User: The site on this target is chemically mixed. Greasy surface from L19, Y21, A73 and A74 lies among charged residues: E18, R20 and E70. A binder must cover the first without stranding the second. The target is the single-stranded DNA-binding protein from Kocuria, perhaps only one domain of it, and the binder is a nanobody, numbered sequentially along the chain.
Target sequence: MAGETVMHVVGRFTADPELRYTADGDAVANFTLATHERYFDKTTKEWVQSAPAFLRCSLWGRKTNAQEAERFAATFTKGCRVIAAVAMKPNAYEKDGVHIEGLRWEVQEIGPTFRFGAFQLTEQTA
Starting nanobody: EVQLVESGGGVVQPGGSLRLSCVASRISISDAIIAWYRQTPGNQRDWLATILSNGKTYYADSVKGRFTVSRDNAKNTVYLQMNSLRPEDTALYYCRDNTRGYWGQGTLVTVSS

Predicted complex (target, then binder):
Amino acid sequence: MAGETVMHVVGRFTADPELRYTADGDAVANFTLATHERYFDKTTKEWVQSAPAFLRCSLWGRKTNAQEAERFAATFTKGCRVIAAVAMKPNAYEKDGVHIEGLRWEVQEIGPTFRFGAFQLTEQTA
Amino acid sequence: EVQLVESGGGVVQPGGSLRLSCVASRISISDAIIAWYRQTPGNQRDWLATILSNGKTYYADSVKGRFTVSRDNAKNTVYLQMNSLRPEDTALYYCRDNTRGYWGQGTLVTVSS
């Protein structure tokens, strides 16, 4: 883990997470979180919401937790609000013949938030 | 011992359709996560589609809109309906139980005139 950049974000899914699978059967859930700030504008006396930042994220189901990505995709849908710890990873690609350096965010931990809604826990089997 | 048996492969003309079956034994398919893969000689397996236990489905971009995965719990079977087949769809097709890591033996699909 040396040199890894990690941050905490709160945001909402812009679409349902998409599952993909590797040749070896490992699952990855891909999704985008929209994040923004709210602040009180003393001139207008109204709460103002900033333009969103969009974070492209991935959550892997690995050997020790092989079904994590599948449980995640079965649980969350567009608009759900979550808090996550995410690690910054490089994400280079080409668009229209141009090489582009970008970022993606790998989930270390993610869960729903209770700020604007309730959810129920179910009995879990470990 | 869980076994997955694929069937329904064969030779079909371009533009044609086939329906593959994946029959499970010794497990209930209703609780399983089943994925379809294909493989050509000398290449890694390509993931095609997955159906979760809750019925949600996911597709690789190369087959989205042409292939449909479905489940029939009464027959303990998962299907892959393949439409608008192309020569590049020629491959050995496998189903996999993602929950337990079991692979089927594969069924060959050949798309040629």
């Amino acid at each position: 883990m040396a040199g890894e950049t990690v941050m905490h974000v709160v945001g909402r899914f812009t679409a349902d997470p998409e599952l993909r699978y590797t040749a070896d059967g490992d699952a990855v859930a891909n999704f985008t979180l929209a994040t923004h700030e709210r602040y009180f504008d003393k001139t207008t006396k109204e709460w103002v919401q900033s333009a969103p930042a969009f974070l492209r994220c991935s959550l892997w189901g690995r050997k020790t937790n092989a079904q994590e990505a599948e449980r995640f995709a079965a649980t969350f849908t567009k608009g759900c609000r979550v808090i996550a710890a995410v690690a910054m990873k490089p994400n280079a690609y080409e668009k229209d013949g141009v090489h582009i350096e970008g970022l993606r965010w790998e989930v270390q931990e993610i869960g729903p938030t209770f700020r604007f809604g309730a959810f129920q826990l179910t009995e879990q089997t470990a | 011992e869980v076994q997955l048996v694929e069937s329904g492969g064969g030779v079909v003309q371009p533009g044609g359709s086939l329906r593959l079956s994946c029959v499970a034994s010794r497990i209930s398919i209703s609780d399983a996560i089943i994925a379809w893969y294909r493989q050509t000689p000398g290449n890694q397996r390509d993931w095609l589609a997955t159906i979760l236990s809750n019925g949600k489905t996911y597709y690789a971009d190369s087959v989205k809109g042409r292939f449909t995965v479905s489940r029939d719990n009464a027959k303990n079977t998962v299907y892959l309906q393949m439409n608008s087949l192309r020569p590049e769809d020629t491959a050995l097709y496998y189903c996999r139980d993602n929950t337990r890591g079991y692979w089927g033996q594969g069924t060959l699909v050949t798309v040629s005139s």
How does the nanobody meet that surface?

Reply: CDR2 does much of the work: T50 touches Y21, L52 lies against E70 and A74, K56 hydrogen-bonds to the backbone of A73, and Y58 covers E18 and L19. I33 in CDR1 and N98 in CDR3 both meet E70, while framework D61 forms a salt bridge with R20. Structures and binding outcomes here are all computed, and none has been measured.

User: Start with K56M. Does a greasy, flexible side chain do the job of the lysine?

Reply: The lysine's side chain hydrogen-bonds to the backbone of the target's A73. With methionine, computed binding goes down, so the starting design remains the best design so far. The model finds no reliable placement for M56. A likely reason is that methionine is long enough but cannot make that hydrogen bond.

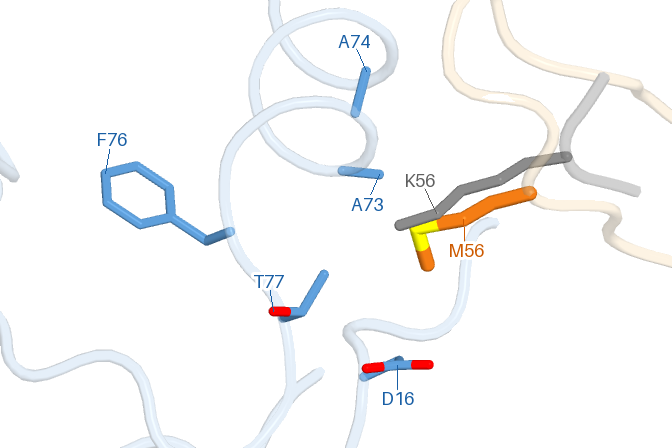
K56M on the binder, with the old side chain in gray, the new one in orange and target residues D16, A73, A74, F76 and T77 in blue. Dashes in these pictures mark polar contacts in a single prediction; some don't hold up in repeat predictions, and the text doesn't count them.

User: Next, three mutations together on the starting design: Y58L, N98G and T99G.

Reply: Y58 covers E18 and L19, N98 hydrogen-bonds to E70, and T99 only grazes Q67. The triple mutant comes out far behind in the prediction and is dropped. None of the three new residues gets a dependable position. Glycine has no side chain to reach E70, which may contribute, but the round cannot divide the blame.

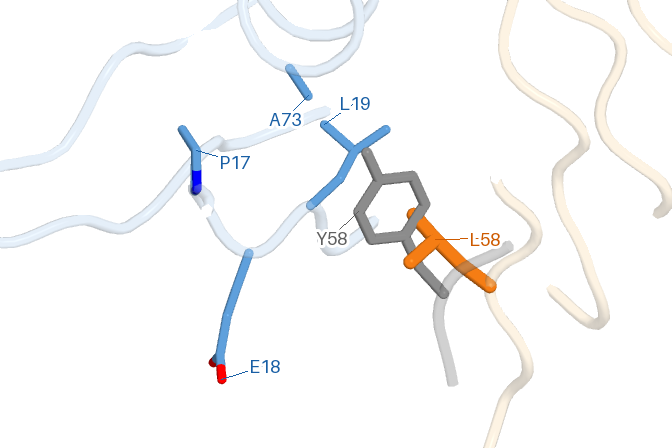
Y58L on the binder, near target residues P17, E18, L19 and A73.

User: What about Y58M, R96L and T99G, again on the starting design?

Reply: Y58 has the same contacts as before, and R96 and T99 lightly touch G25 and Q67. Computed binding goes down sharply, leaving the starting design in front. The new contacts can't be read with confidence. Methionine is greasy but lacks tyrosine's aromatic ring, a possible factor among three changes.

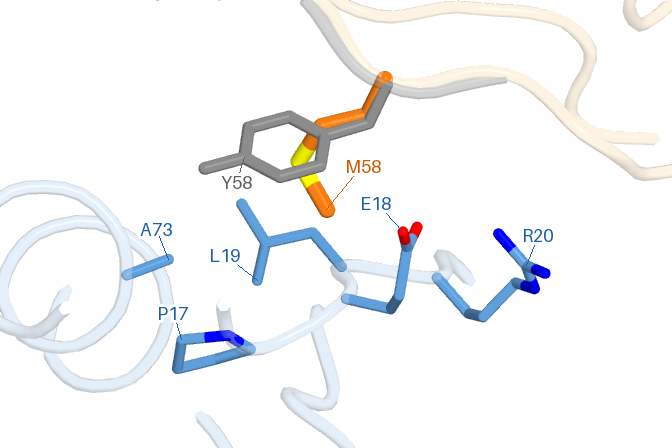
Y58M laid onto the earlier design's pose, near target residues P17, E18, L19, R20 and A73.

User: Now one mutation alone, Y59V. Y59 reaches R20 through its own backbone, so does the side chain matter?

Reply: In the prediction it does: the valine version falls far behind, and Y59 stays. V59 has no trustworthy pose. Valine still has a backbone that could make that bond, so the listed contact does not explain the size of the loss.

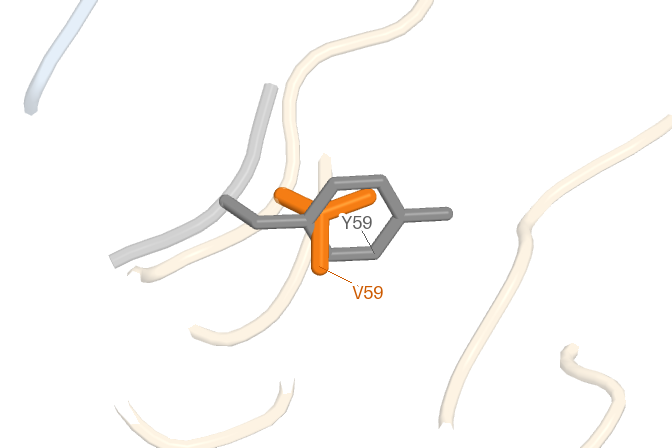
Y59V on the binder, with no target residue close enough to be drawn.

User: Then L52I, Y58D and T99D, still on the starting design.

Reply: L52 rests on E70 and A74, Y58 on E18 and L19, and T99 brushes Q67. This version also comes out far behind, and the starting design is kept. The model commits to no position for the new side chains. Aspartate trades an aromatic ring for a small charged group at 58, which may hurt beside L19, though the three effects are tangled.

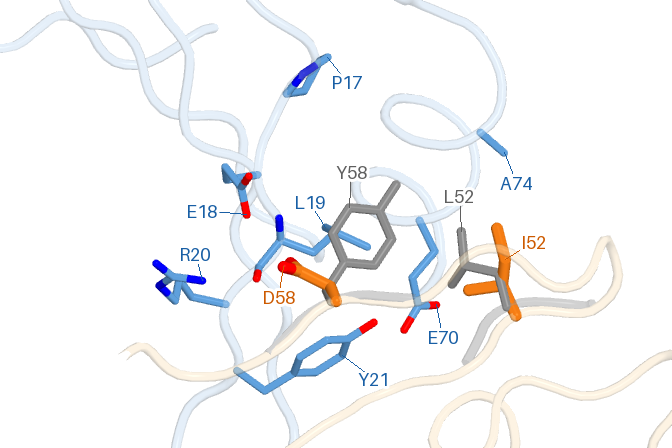
Y58D and L52I laid onto the earlier design's pose, near target residues P17, E18, L19, R20, Y21, E70 and A74.

User: Try I33T with L52M. One residue becomes polar, and the other stays greasy but more flexible.

Reply: I33 sits against E70, and L52 against E70 and A74. Computed binding goes up, so this pair becomes the best design so far. Both new residues keep the old contacts. Threonine's polarity may suit the charged E70 better than isoleucine did, but the pair was not separated.

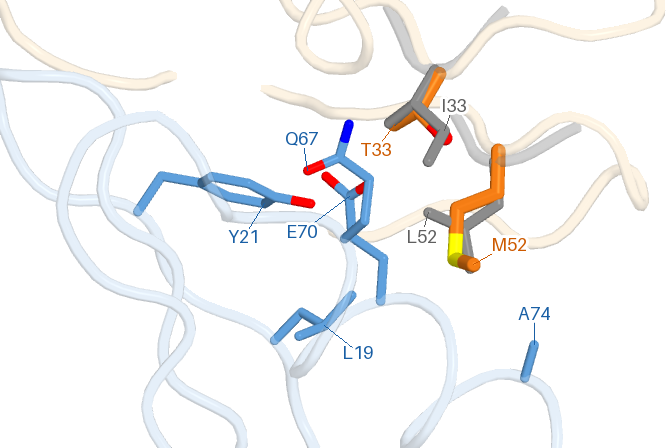
L52M and I33T on the binder, near target residues L19, Y21, Q67, E70 and A74.

User: Building on T33 and M52, what do T50L and R96I do?

Reply: T50 touches Y21, and R96 lightly meets D24 and G25. With both changed, the prediction drops a long way, and the T33/M52 design stands. Neither new residue is placed reliably. Leucine is bulkier than threonine and may crowd its spot, but losing the arginine could matter as well.

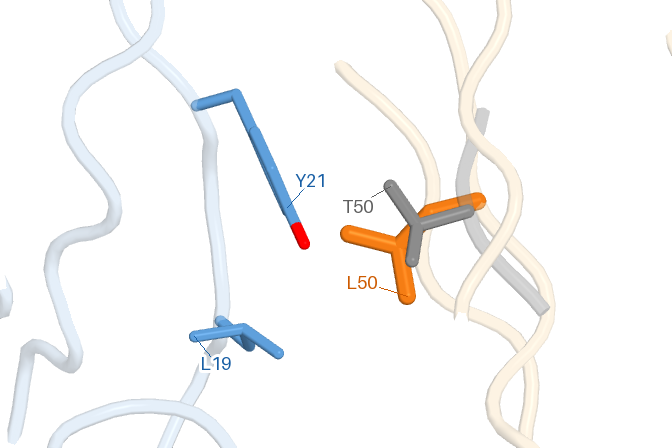
T50L on the binder, near target residues L19 and Y21.

User: And N54D with R96T, on that same design?

Reply: Both old residues have only slight contacts, N54 with A74 and R96 with D24 and G25. Even so, computed binding goes down by a large margin, and the pair is rejected. The model gives no firm pose for D54 or T96. Such light contacts do not account for so big a loss.

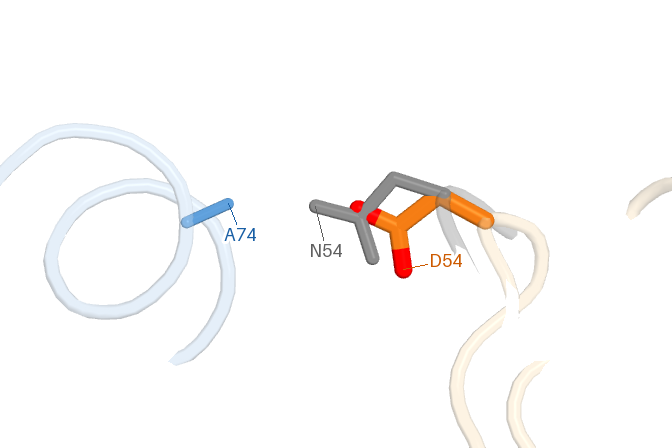
N54D on the binder, near target residue A74.

User: Next come Y58R, N98P and T99S together.

Reply: In the T33/M52 design, Y58 covers L19, N98 hydrogen-bonds to E70, and T99 makes a backbone hydrogen bond to Q67. The triple mutant lands far behind in the prediction, so nothing is carried forward. Its contacts are unresolved. Proline's side chain cannot hydrogen-bond to E70, and arginine lacks an aromatic ring for L19; either could contribute.

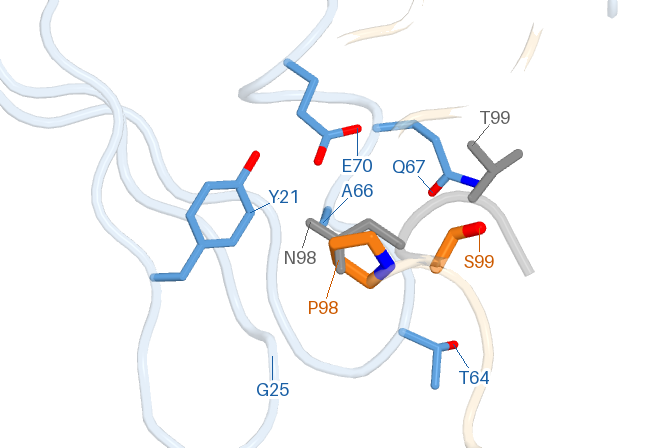
N98P and T99S laid onto the earlier design's pose, near target residues Y21, G25, T64, A66, Q67 and E70.

User: Take T99S by itself, then.

Reply: T99 has that backbone hydrogen bond to Q67. Computed binding barely moves, so threonine is kept. S99 only grazes Q67, and the hydrogen bond is no longer seen. Serine is a close, slightly smaller relative of threonine, which may be why so little changes.

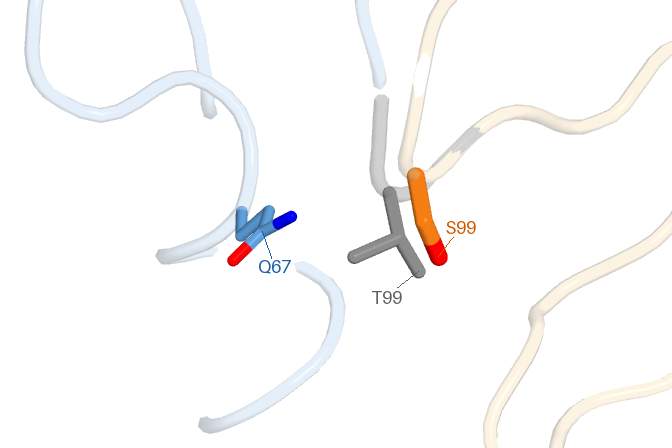
T99S on the binder, near target residue Q67.

User: Now N98T alone, still on the T33/M52 design.

Reply: N98 hydrogen-bonds to E70. Threonine comes out ahead in the prediction, and T98 joins the best design so far. It keeps the bond to E70 and also rests on Y21. Elsewhere, Y37 gains a hydrogen bond to the backbone of T22, while T99 loses its bond to Q67. Threonine has both a hydroxyl and a methyl group, which plausibly suits a spot between a charge and an aromatic ring.

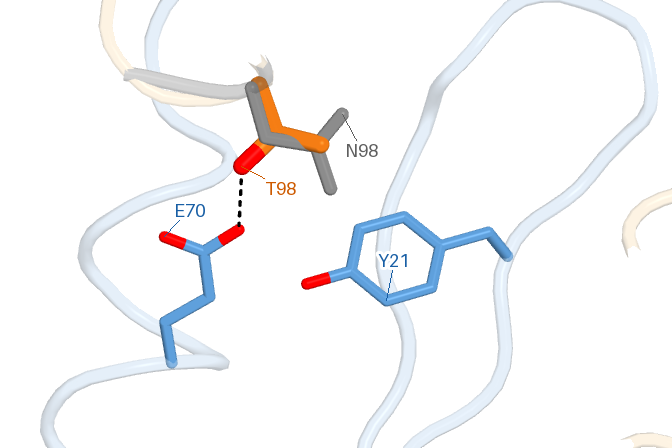
N98T on the binder, near target residues Y21 and E70.

User: With T98 in place, try T33Y, K56Q and R96N.

Reply: T33 lies against E70, K56 hydrogen-bonds to the backbone of A73, and R96 lightly touches G25. The prediction falls steeply, and all three mutations are discarded. No new contact can be trusted. Tyrosine is much larger than threonine, while glutamine and asparagine each remove a positive charge; which of these matters is unknown.

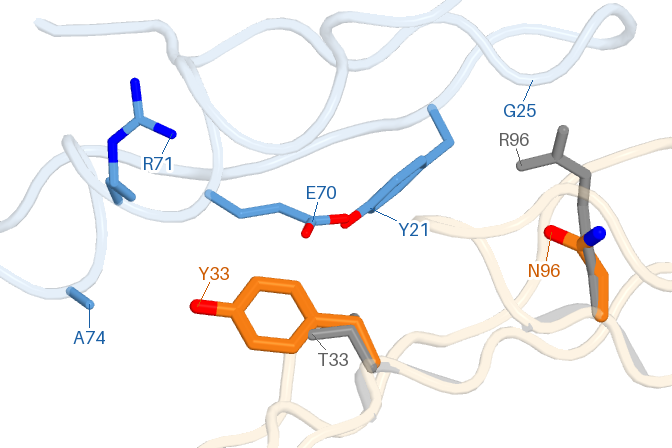
T33Y and R96N laid onto the earlier design's pose, near target residues Y21, G25, E70, R71 and A74.

User: What if Y58F comes with T98N and T99P?

Reply: Y58 covers L19, T98 touches Y21 and hydrogen-bonds to E70, and T99 sits on Q67. Computed binding goes down, and the T98 design holds its place. F58 covers E18 and L19, and P99 still meets Q67. N98 now bonds to Y21 instead of E70, and Y37 loses its bond to T22. Leaving E70 without that partner may be part of the cost.

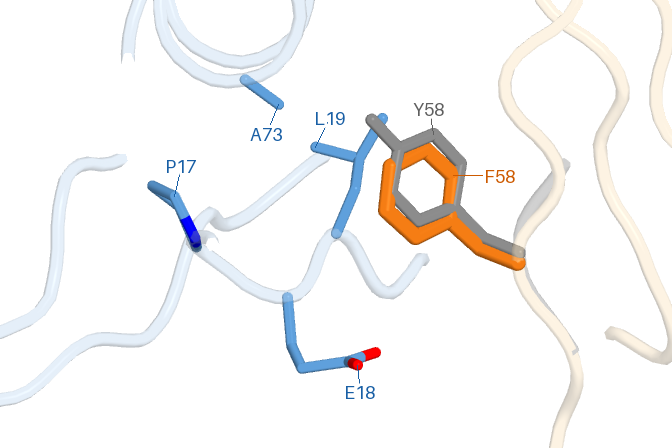
Y58F on the binder in the triple mutant, near target residues P17, E18, L19 and A73.

User: Does Y58F alone behave differently?

Reply: The starting contact is the same, Y58 on L19. The result is about level with the best design so far, which therefore keeps its tyrosine. F58 still covers L19, and T99 regains its backbone bond to Q67. The aromatic ring is common to both residues, so the hydroxyl seems to matter little here.

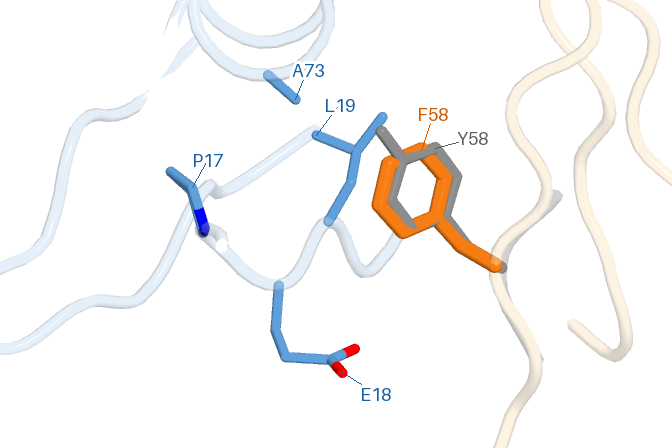
Y58F on the binder as a single mutation, near target residues P17, E18, L19 and A73.

User: Combine Y58F with M52L and G101N, then.

Reply: M52 sits on E70, Y58 on L19, and G101 has no steady target contact. Computed binding goes up, and all three mutations are carried forward. L52 meets both E70 and A74, and F58 reaches L19 and A73. T33 now hydrogen-bonds to E70, and R96 to the backbone of G25, although Y37 loses its bond to T22. Fuller greasy contact may help, but M52L and G101N were never tested apart.

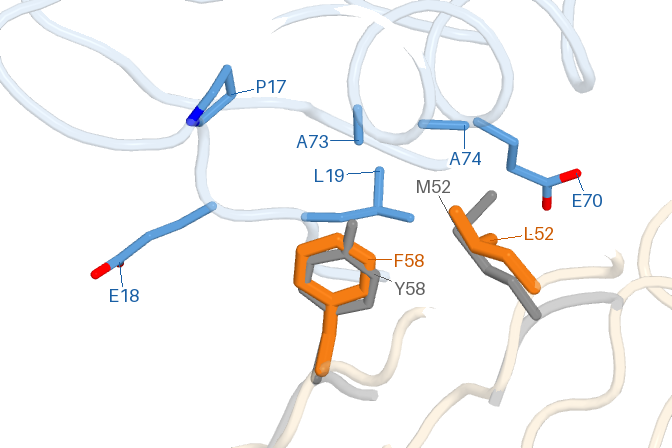
Y58F and M52L on the binder, near target residues P17, E18, L19, E70, A73 and A74.

User: On this new best, what about T50K, F58Y and Y59R?

Reply: T50 touches Y21, F58 covers L19 and A73, and Y59 lightly meets R20. The variant comes out far behind in the prediction and is set aside. Its new side chains have no dependable pose. Y59R puts a positive charge near the target's R20, where repulsion is plausible, but T50K may also be at fault.

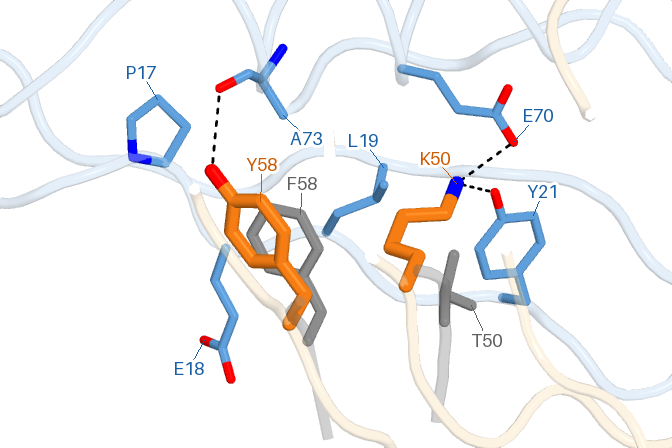
F58Y and T50K on the binder, near target residues P17, E18, L19, Y21, E70 and A73.

User: And K56L alone, with all those alanines nearby?

Reply: K56 still hydrogen-bonds to the backbone of A73. With leucine, computed binding goes down by a wide margin, so lysine stays. L56 does rest on A74, but its side chain cannot hydrogen-bond. That greasy contact apparently does not make up for the lost bond.

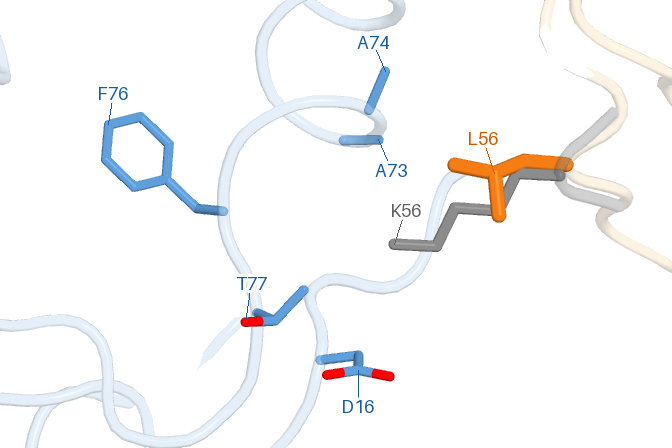
K56L on the binder, near target residues D16, A73, A74, F76 and T77.

User: Which design is best overall?

Reply: The one that gained M52L, Y58F and G101N. Against the starting design it carries I33T, Y58F, N98T and G101N, with position 52 back to leucine. Its computed binding is far better than the start's, though its interface is predicted with only moderate confidence.
Best design: EVQLVESGGGVVQPGGSLRLSCVASRISISDATIAWYRQTPGNQRDWLATILSNGKTFYADSVKGRFTVSRDNAKNTVYLQMNSLRPEDTALYYCRDTTRNYWGQGTLVTVSS

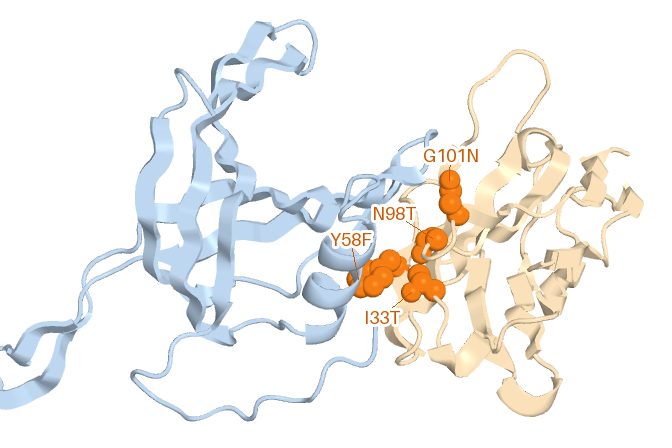
The whole final complex, with the target in pale blue, the binder in pale orange and the side chains that differ from the start as orange spheres.

User: So what does this target want from a binder?

Reply: The predictions favor a side chain at 56 that can hydrogen-bond to the backbone of A73. Lysine does this, and both greasy replacements tested alone lose ground. At 98 they favor threonine, which bonds to E70 and touches Y21; avoid residues that give up the E70 bond. At 58 they favor an aromatic ring over L19, with tyrosine and phenylalanine about equal. Leucine, methionine, aspartate and arginine all appear in failing designs, but always with other mutations.

Keep Y59, since valine alone is costly for reasons the contacts don't show. At 52, leucine and methionine both cover E70, and each arrived in a winning combination, so the choice between them is open. Small, polar threonine looks suitable at 33 beside E70 and at 50 beside Y21, while larger replacements there failed only in combinations. Arginine at 96 is also worth keeping: every design that replaced it fell far behind, though never by that change alone. Position 99 tolerates serine. W47 on R20 and Y21, and D61 paired with R20, were never varied, so their value is inferred from contacts only. K64 places a like charge near R20, an untested spot to reconsider.